# Building a Minibinder Against ADP-Ribose Pyrophosphatase

How do we cover an oily surface without stranding the polar groups around it? That is the problem posed by our site on ADP-ribose pyrophosphatase from Gammaproteobacteria. Its strands display valine, leucine and phenylalanine alongside backbone groups that need hydrogen bonds, with charged side chains close by.

Here is the target: MIGVGGLLFNRQNQVLLIKRNKPPSQGLWSVPGGKLEAGEGLTECCRREIREETGLDVNVLSLIAVVERRVENFHYVIVDFLVELRDECANTPCAASDVTEARWINLENLENYPLAAGLSEIIRRTAVRRNEGLLAPEDSATDFILPMDR

And here is our starting binder, 94 residues long: MKFYFYIPGFSEEQEEVVYRIMRELAREVKEKKGDFAEIVKKYFKQLLSSEEWSPAQKIIVRIIFLVQLEQILRIYRRHYGDNPELEEAFEEFR

Co-folded model of the target and the binder:
Amino acid sequence: MIGVGGLLFNRQNQVLLIKRNKPPSQGLWSVPGGKLEAGEGLTECCRREIREETGLDVNVLSLIAVVERRVENFHYVIVDFLVELRDECANTPCAASDVTEARWINLENLENYPLAAGLSEIIRRTAVRRNEGLLAPEDSATDFILPMDR
Amino acid sequence: MKFYFYIPGFSEEQEEVVYRIMRELAREVKEKKGDFAEIVKKYFKQLLSSEEWSPAQKIIVRIIFLVQLEQILRIYRRHYGDNPELEEAFEEFR
């Protein structure tokens, strides 16, 4: 089972989280995302799930994590991308599909939300690297790793 | 050396191998500008043989390799235009 998720930050450095409506982790907050479908590319899946769950259009930027999860009889590998809003003016999420809430969350308030396991660490590590310019979509941080396209 | 993505559950040696091989792949694609199917096959085999990967780790390293290939393809198109050989090498790997 392959899952795909997107970490989306806005200009106020808030991260978009959704509240799950069904297992696994029902009632916990996570990044928007879902299952990879047959014949679908990973970045295509990321854009589709975010639009289905939140109504937002995004560009996929960088791979930020690949994580194995075994939870509640589910076993999957989750691929997480850094994403950006395609249009910063179109930034109001509308929870839909299997999502009950979608909110922009201040990083200092993450502890107030019951998060999916391991997600807080991924968010904080990504935010640090983003603030240092290491995940910029048009720049390579090293000669050895090509930047992600918009 | 900076690392751009997080691979929980890998040892430091496993992470370094992954990053090294991805860097070498990107460099060789930029330098040779041909023989892409051979380059892709070579580096994927090198990645799989460089460590004793668990079954789950093999899935993870294959996913990382695919994402990096897709990024390489996009960058190549931007700088050099479409290249059917490189795109075919990606599709054969997929």

Every structure and binding change we discuss comes from a computational model assessing predicted interfaces, and none is measured.

At the outset, the binder's N-terminal loop runs along target I64 and V66, while its third helix rests on target L63, V77, V79 and F81. We compare each candidate with its parent, the best design up to that point.

## 1. P8E and A56R

A first look at P8E with A56R: the pair seems to help predicted binding. Binder E8 keeps proline's packing on target V67 and adds hydrogen bonds to the backbones of V66 and E68, plus a salt bridge to R69. Unlike proline, it has a backbone NH to offer. Binder R56 forms a salt bridge with target E68, which alanine only grazed. The pose shifts, and either mutation could be responsible for the gain. Both go forward.

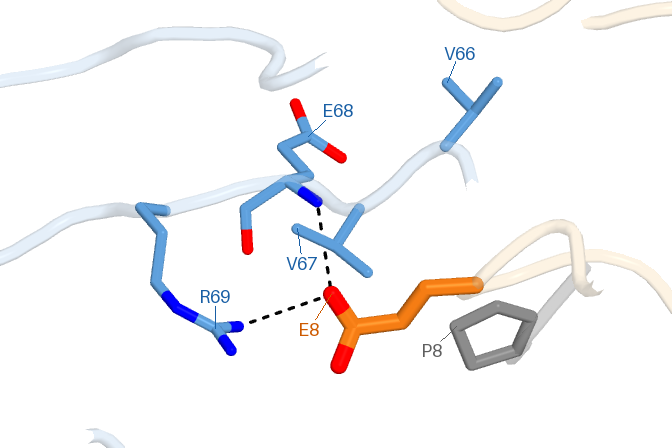
P8E beside target V66, V67, E68 and R69, with the old side chain gray, the new one orange and target residues blue. In every panel, a dashed line is a polar contact in that particular model; the discussion ignores those that don't recur across predictions.

## 2. Y4L and I75V

For the Y4L and I75V variant, predicted affinity holds steady. Binder position 4 still rests on target F144 and I145, and position 75 on target L146. Smaller hydrophobic side chains apparently serve equally well here. We keep the parent.

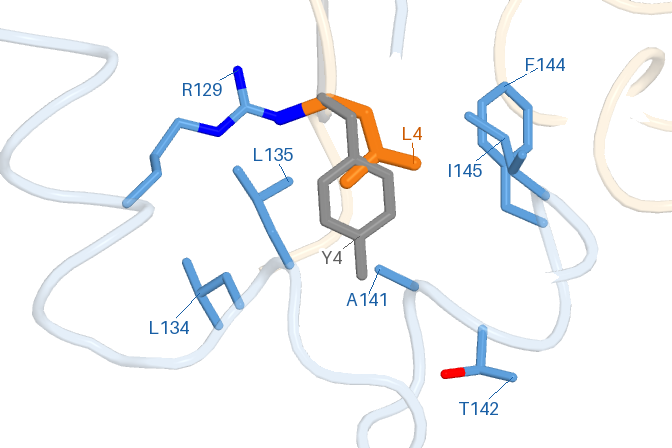
Y4L with target R129, L134, F144 and I145.

## 3. Y6F

For the Y6F variant, the modelled strength of binding persists. Phenylalanine preserves the backbone hydrogen bonds to target I64 and V66 and the packing on A65 and V67. None of these needs the hydroxyl. The parent stays.

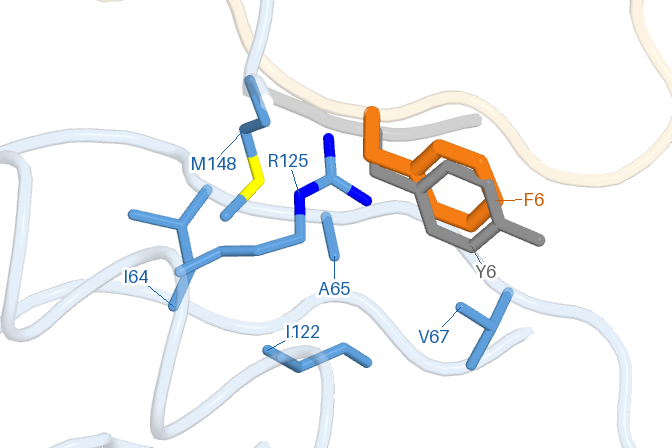
Y6F with target I64, A65, V67 and R125.

## 4. Y19I

Next, Y19I, which seems to hurt predicted binding. The tyrosine, in the binder's first helix, only brushes target F144, and isoleucine has no stable contact. The pose moves, and binder R23 loses F144 too, so the ring may matter indirectly. We drop this mutation.

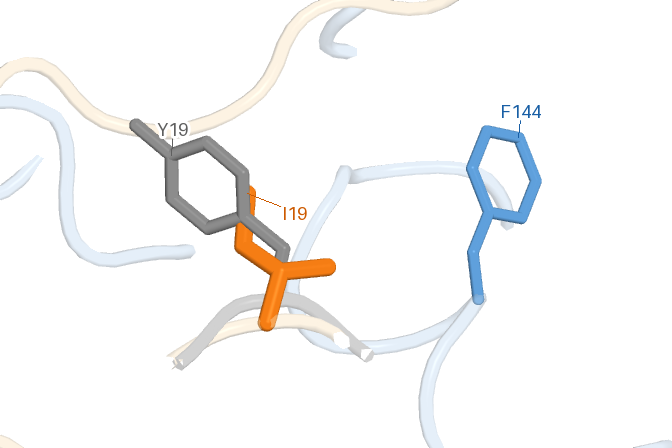
Y19I near target F144.

## 5. R23L and A26L

With R23L and A26L, computed affinity declines. Binder L23 gives up arginine's packing on target F144, while L26 merely skims target D143 and I145 in a shifted pose. Adding hydrophobic side chains to the first helix evidently does not guarantee packing. Neither is kept.

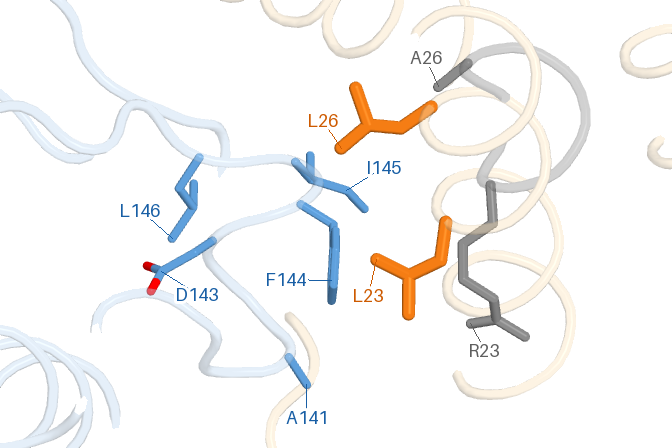
R23L and A26L near target D143, F144, I145 and L146.

## 6. Q71L

For Q71L, the predicted strength of binding grows substantially. Glutamine, in the binder's third helix, makes only glancing contact with target L61, S62 and L63, whereas leucine packs against S62. The pose adjusts, and binder I60 loses target V77. Leucine plausibly wins by fitting this spot without burying an unpaired amide. This single mutation gives us our new parent.

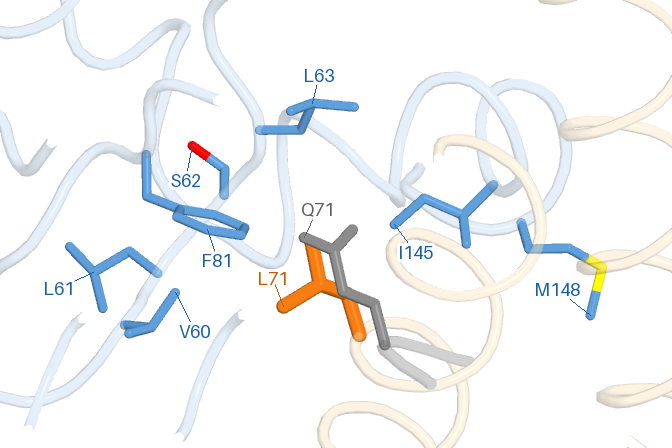
Q71L with target V60, L61, S62 and L63.

## 7. E8D and E70G

Now E8D with E70G: this seems to hurt predicted binding badly. Binder D8, a carbon shorter, keeps target V66 and V67 but loses the hydrogen bond to the E68 backbone. Glycine removes binder E70's packing and hydrogen bond with target T43, and may loosen the third helix. The pose shifts, and we cannot divide the blame. The parent stands.

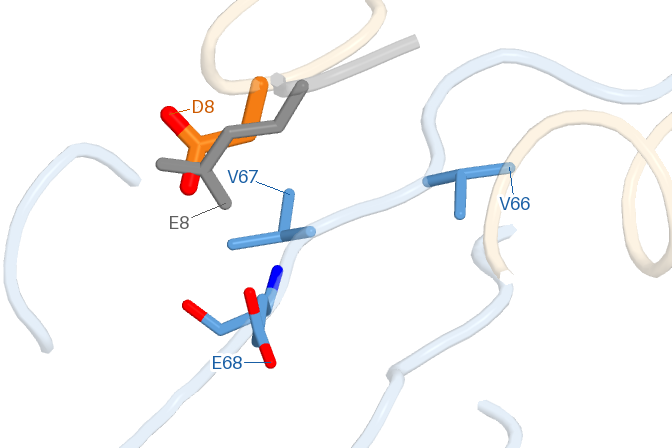
E8D beside target V66, V67 and E68.

## 8. H79R

For H79R, expected affinity is about level. Histidine, late in the binder's third helix, grazes target E138, and arginine grazes D143 and F144. Acids are nearby, but no salt bridge forms. We stay with histidine.

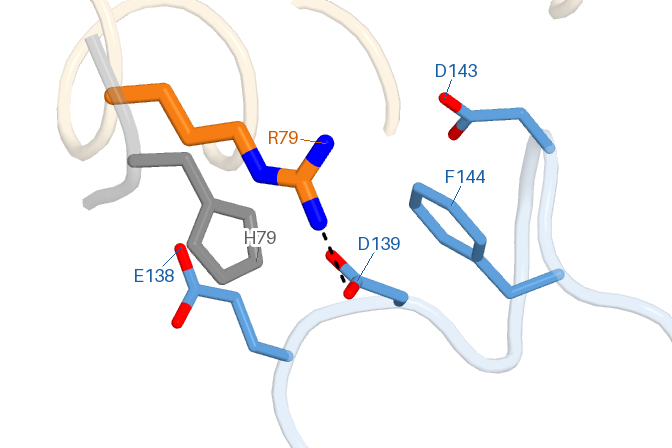
H79R near target E138, D139, D143 and F144.

## 9. K30L and R56S

With K30L and R56S, the computed strength of binding shrinks sharply. Binder L30 loses lysine's packing on target I145. Binder S56 is too short to keep arginine's salt bridge with target E68 or its hydrogen bond to H75. In the shifted pose, binder E8 trades the target's E68 backbone for R69, and new packing elsewhere fails to compensate. We discard both.

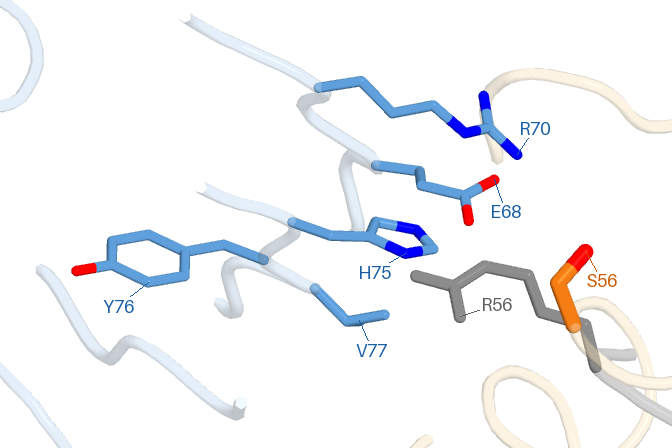
R56S with target E68, R70, H75 and V77.

## 10. Y6F and R56L

Consider Y6F with R56L: the combination seems to weaken predicted binding. Binder F6 keeps tyrosine's contacts. Binder L56 still touches target E68, but the salt bridge and H75 contacts vanish, and the pose moves. Since Y6F alone was neutral on the previous parent, the likely cause is losing arginine's polar tip. The parent is unchanged.

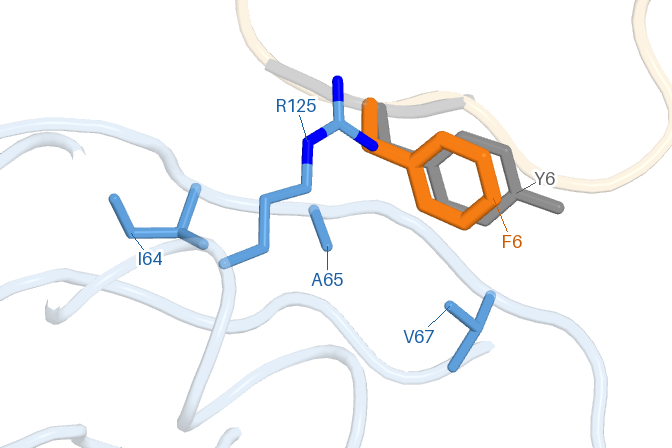
Y6F beside target I64, A65, V67 and R125.

## 11. V67D and R78K

For V67D with R78K, modelled affinity declines. Binder V67 sits against target L42, L63 and F81, and aspartate retains only L63. Binder K78 just reaches target E138, where arginine had no lasting contact. The pose and neighboring contacts rearrange, with binder E70 losing its hydrogen bond to target T43. A charge in this oily patch is the likelier culprit. Neither goes forward.

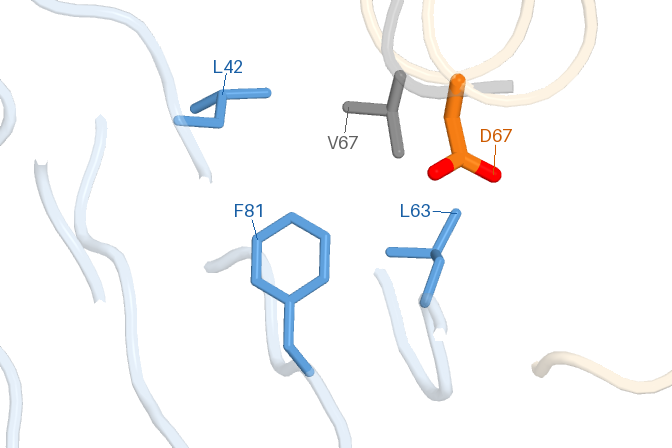
V67D with target L42, L63 and F81.

## 12. K2E and I7L

With K2E and I7L, the predicted strength of binding shrinks drastically, and the model cannot place the binder reliably. In the parent's N-terminal loop, K2 has no stable target contact and I7 only brushes target V66. Those contacts do not explain the result. We keep the parent.

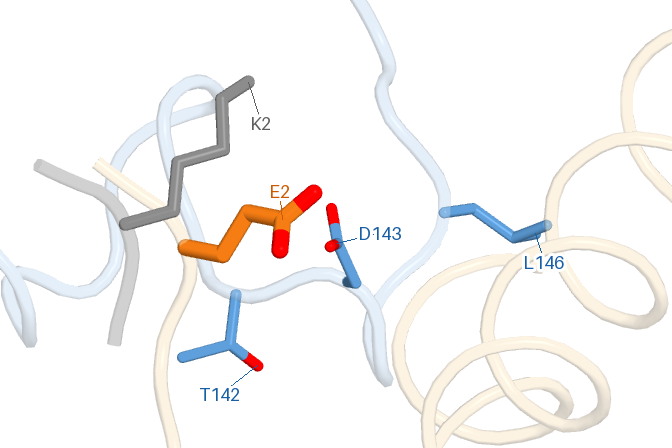
K2E near target T142, D143 and L146.

## 13. Q68N and L71E

Turning to Q68N with L71E: these seem to hurt predicted binding severely, again leaving no trustworthy pose. Binder Q68 had grazed target L63, while L71 packed against S62. Given leucine's earlier benefit, burying a charge at position 71 is a reasonable suspect, though Q68N may contribute. Both are dropped.

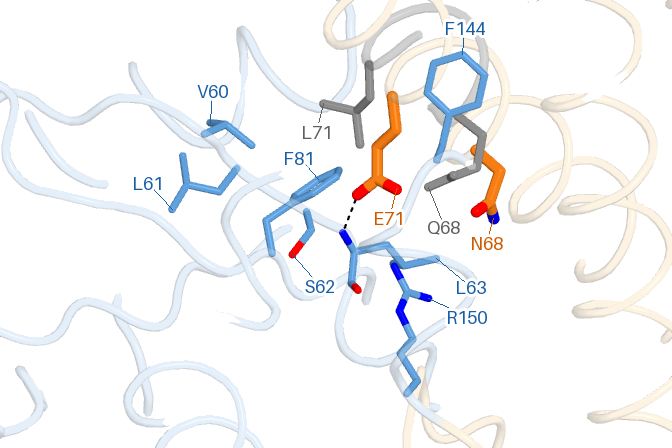
Q68N and L71E near target L61, S62, L63 and F81.

## 14. K2S and V67A

For K2S with V67A, predicted affinity improves. Binder position 2 has no lasting contact either way. Binder A67 keeps target F81 but releases L42 and L63, so here less contact accompanies a better result. Perhaps a small, nonpolar side chain lets the helix settle more comfortably, although serine's effect is not separated. This becomes the parent.

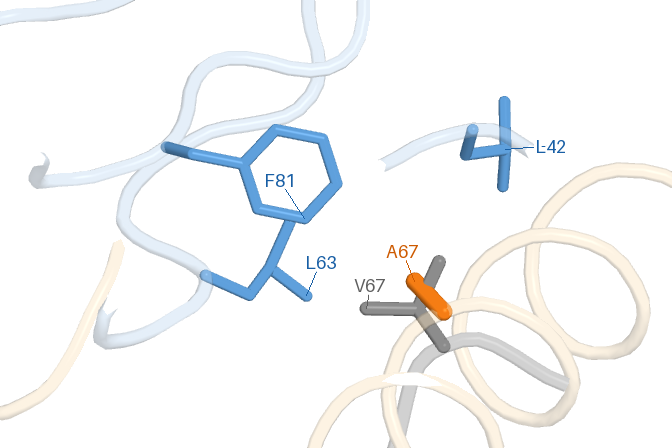
V67A beside target L42, L63 and F81.

## 15. I63V and R74Q

With I63V and R74Q, the computed strength of binding grows. Binder V63 maintains the packing on target I2 with one carbon fewer. Binder Q74 hydrogen-bonds to the target's V60 backbone, where arginine had no stable partner, and binder I60 picks up target E68. The new hydrogen bond is an appealing explanation, but the mutations arrive together. We carry both forward.

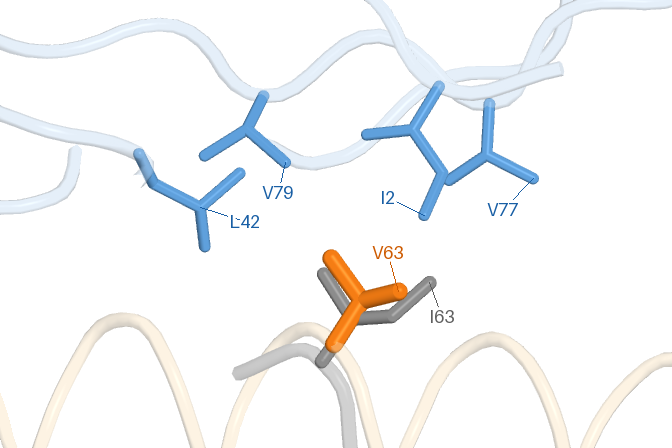
I63V with target I2, L42, V77 and V79.

## 16. Y4D and I7V

Now take Y4D with I7V, which seems to hurt predicted binding. Binder D4 exchanges packing on target L146 for a salt bridge with R129, while position 7 still only grazes target V66. Binder A67 gains target L63, but binder I60, V63 and E70 each lose packing. The salt bridge apparently cannot repay these losses. The parent stays.

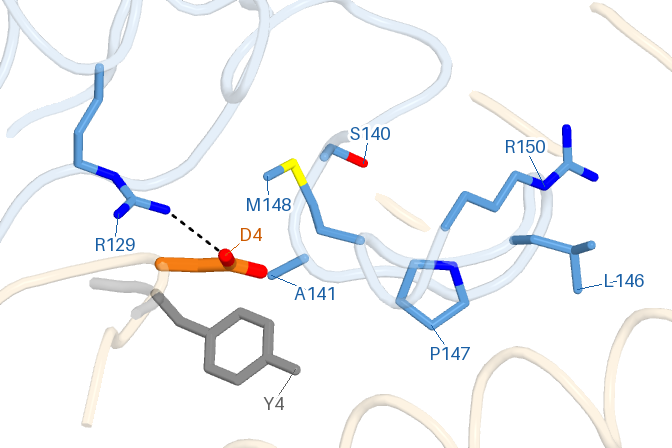
Y4D near target R129, L146 and P147.

## 17. Y6F

For Y6F on this parent, expected affinity holds steady. The contacts with target I64 through V67 survive, and binder F3 gains packing on target L134 without clear benefit. The hydroxyl again looks dispensable, and tyrosine stays.

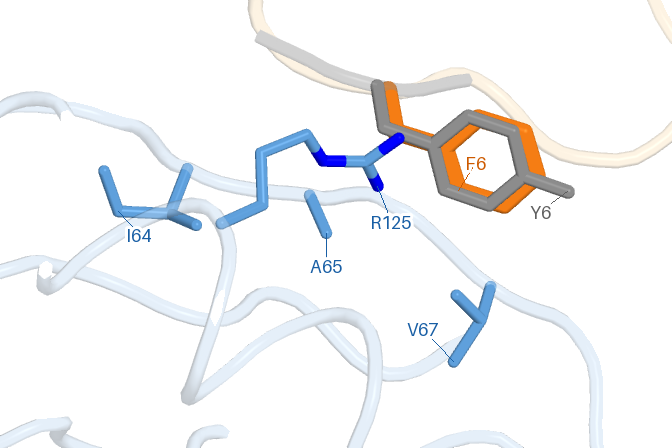
Y6F against target I64, A65, V67 and R125.

## 18. A67V and L71M

With A67V and L71M, the modelled strength of binding shrinks. Binder V67 regains target L42 and L63, but flexible M71 only skims S62 and its neighbors, and binder R56 loses packing on target H75. Crowding at 67, a looser fit at 71, or both could be responsible. We keep neither.

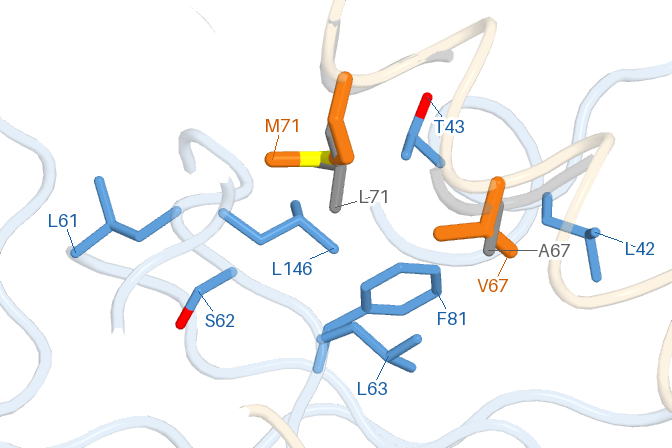
A67V and L71M with target L42, S62, L63 and F81.

## What the target asks of a binder

Our best design is candidate 15, carrying K2S, P8E, A56R, I63V, V67A, Q71L and R74Q. Its modelled interface is confident, and its predicted binding is far better than at the start.

Here is its sequence: MSFYFYIEGFSEEQEEVVYRIMRELAREVKEKKGDFAEIVKKYFKQLLSSEEWSPRQKIIVRVIFLAQLELILQIYRRHYGDNPELEEAFEEFR

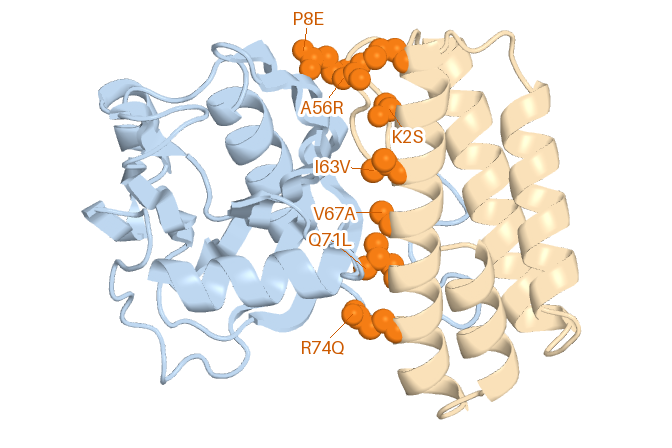
The final complex, target pale blue and binder pale orange, with side chains that differ from the start as orange spheres.

The predictions favor a binder loop that pairs its backbone with target I64 and V66, using either tyrosine or phenylalanine at position 6 and glutamate at 8. Position 4 accepts tyrosine or leucine.

Along the binder's third helix, they favor nonpolar side chains of modest size: valine at 63 against target I2, alanine at 67 against F81, and leucine at 71 against S62, the clearest single gain. Around that core, they favor long polar side chains with definite partners: binder R56 with target E68 and H75, E70 with T43, and Q74 with the V60 backbone.

The candidates predicted to bind worse put acids at binder positions 4, 67 or 71, shorten the polar side chains at 8, 56 or 70, or place aliphatic residues at 19, 23, 26 or 30. Most of that evidence comes from paired mutations, so the pattern deserves more trust than any individual assignment.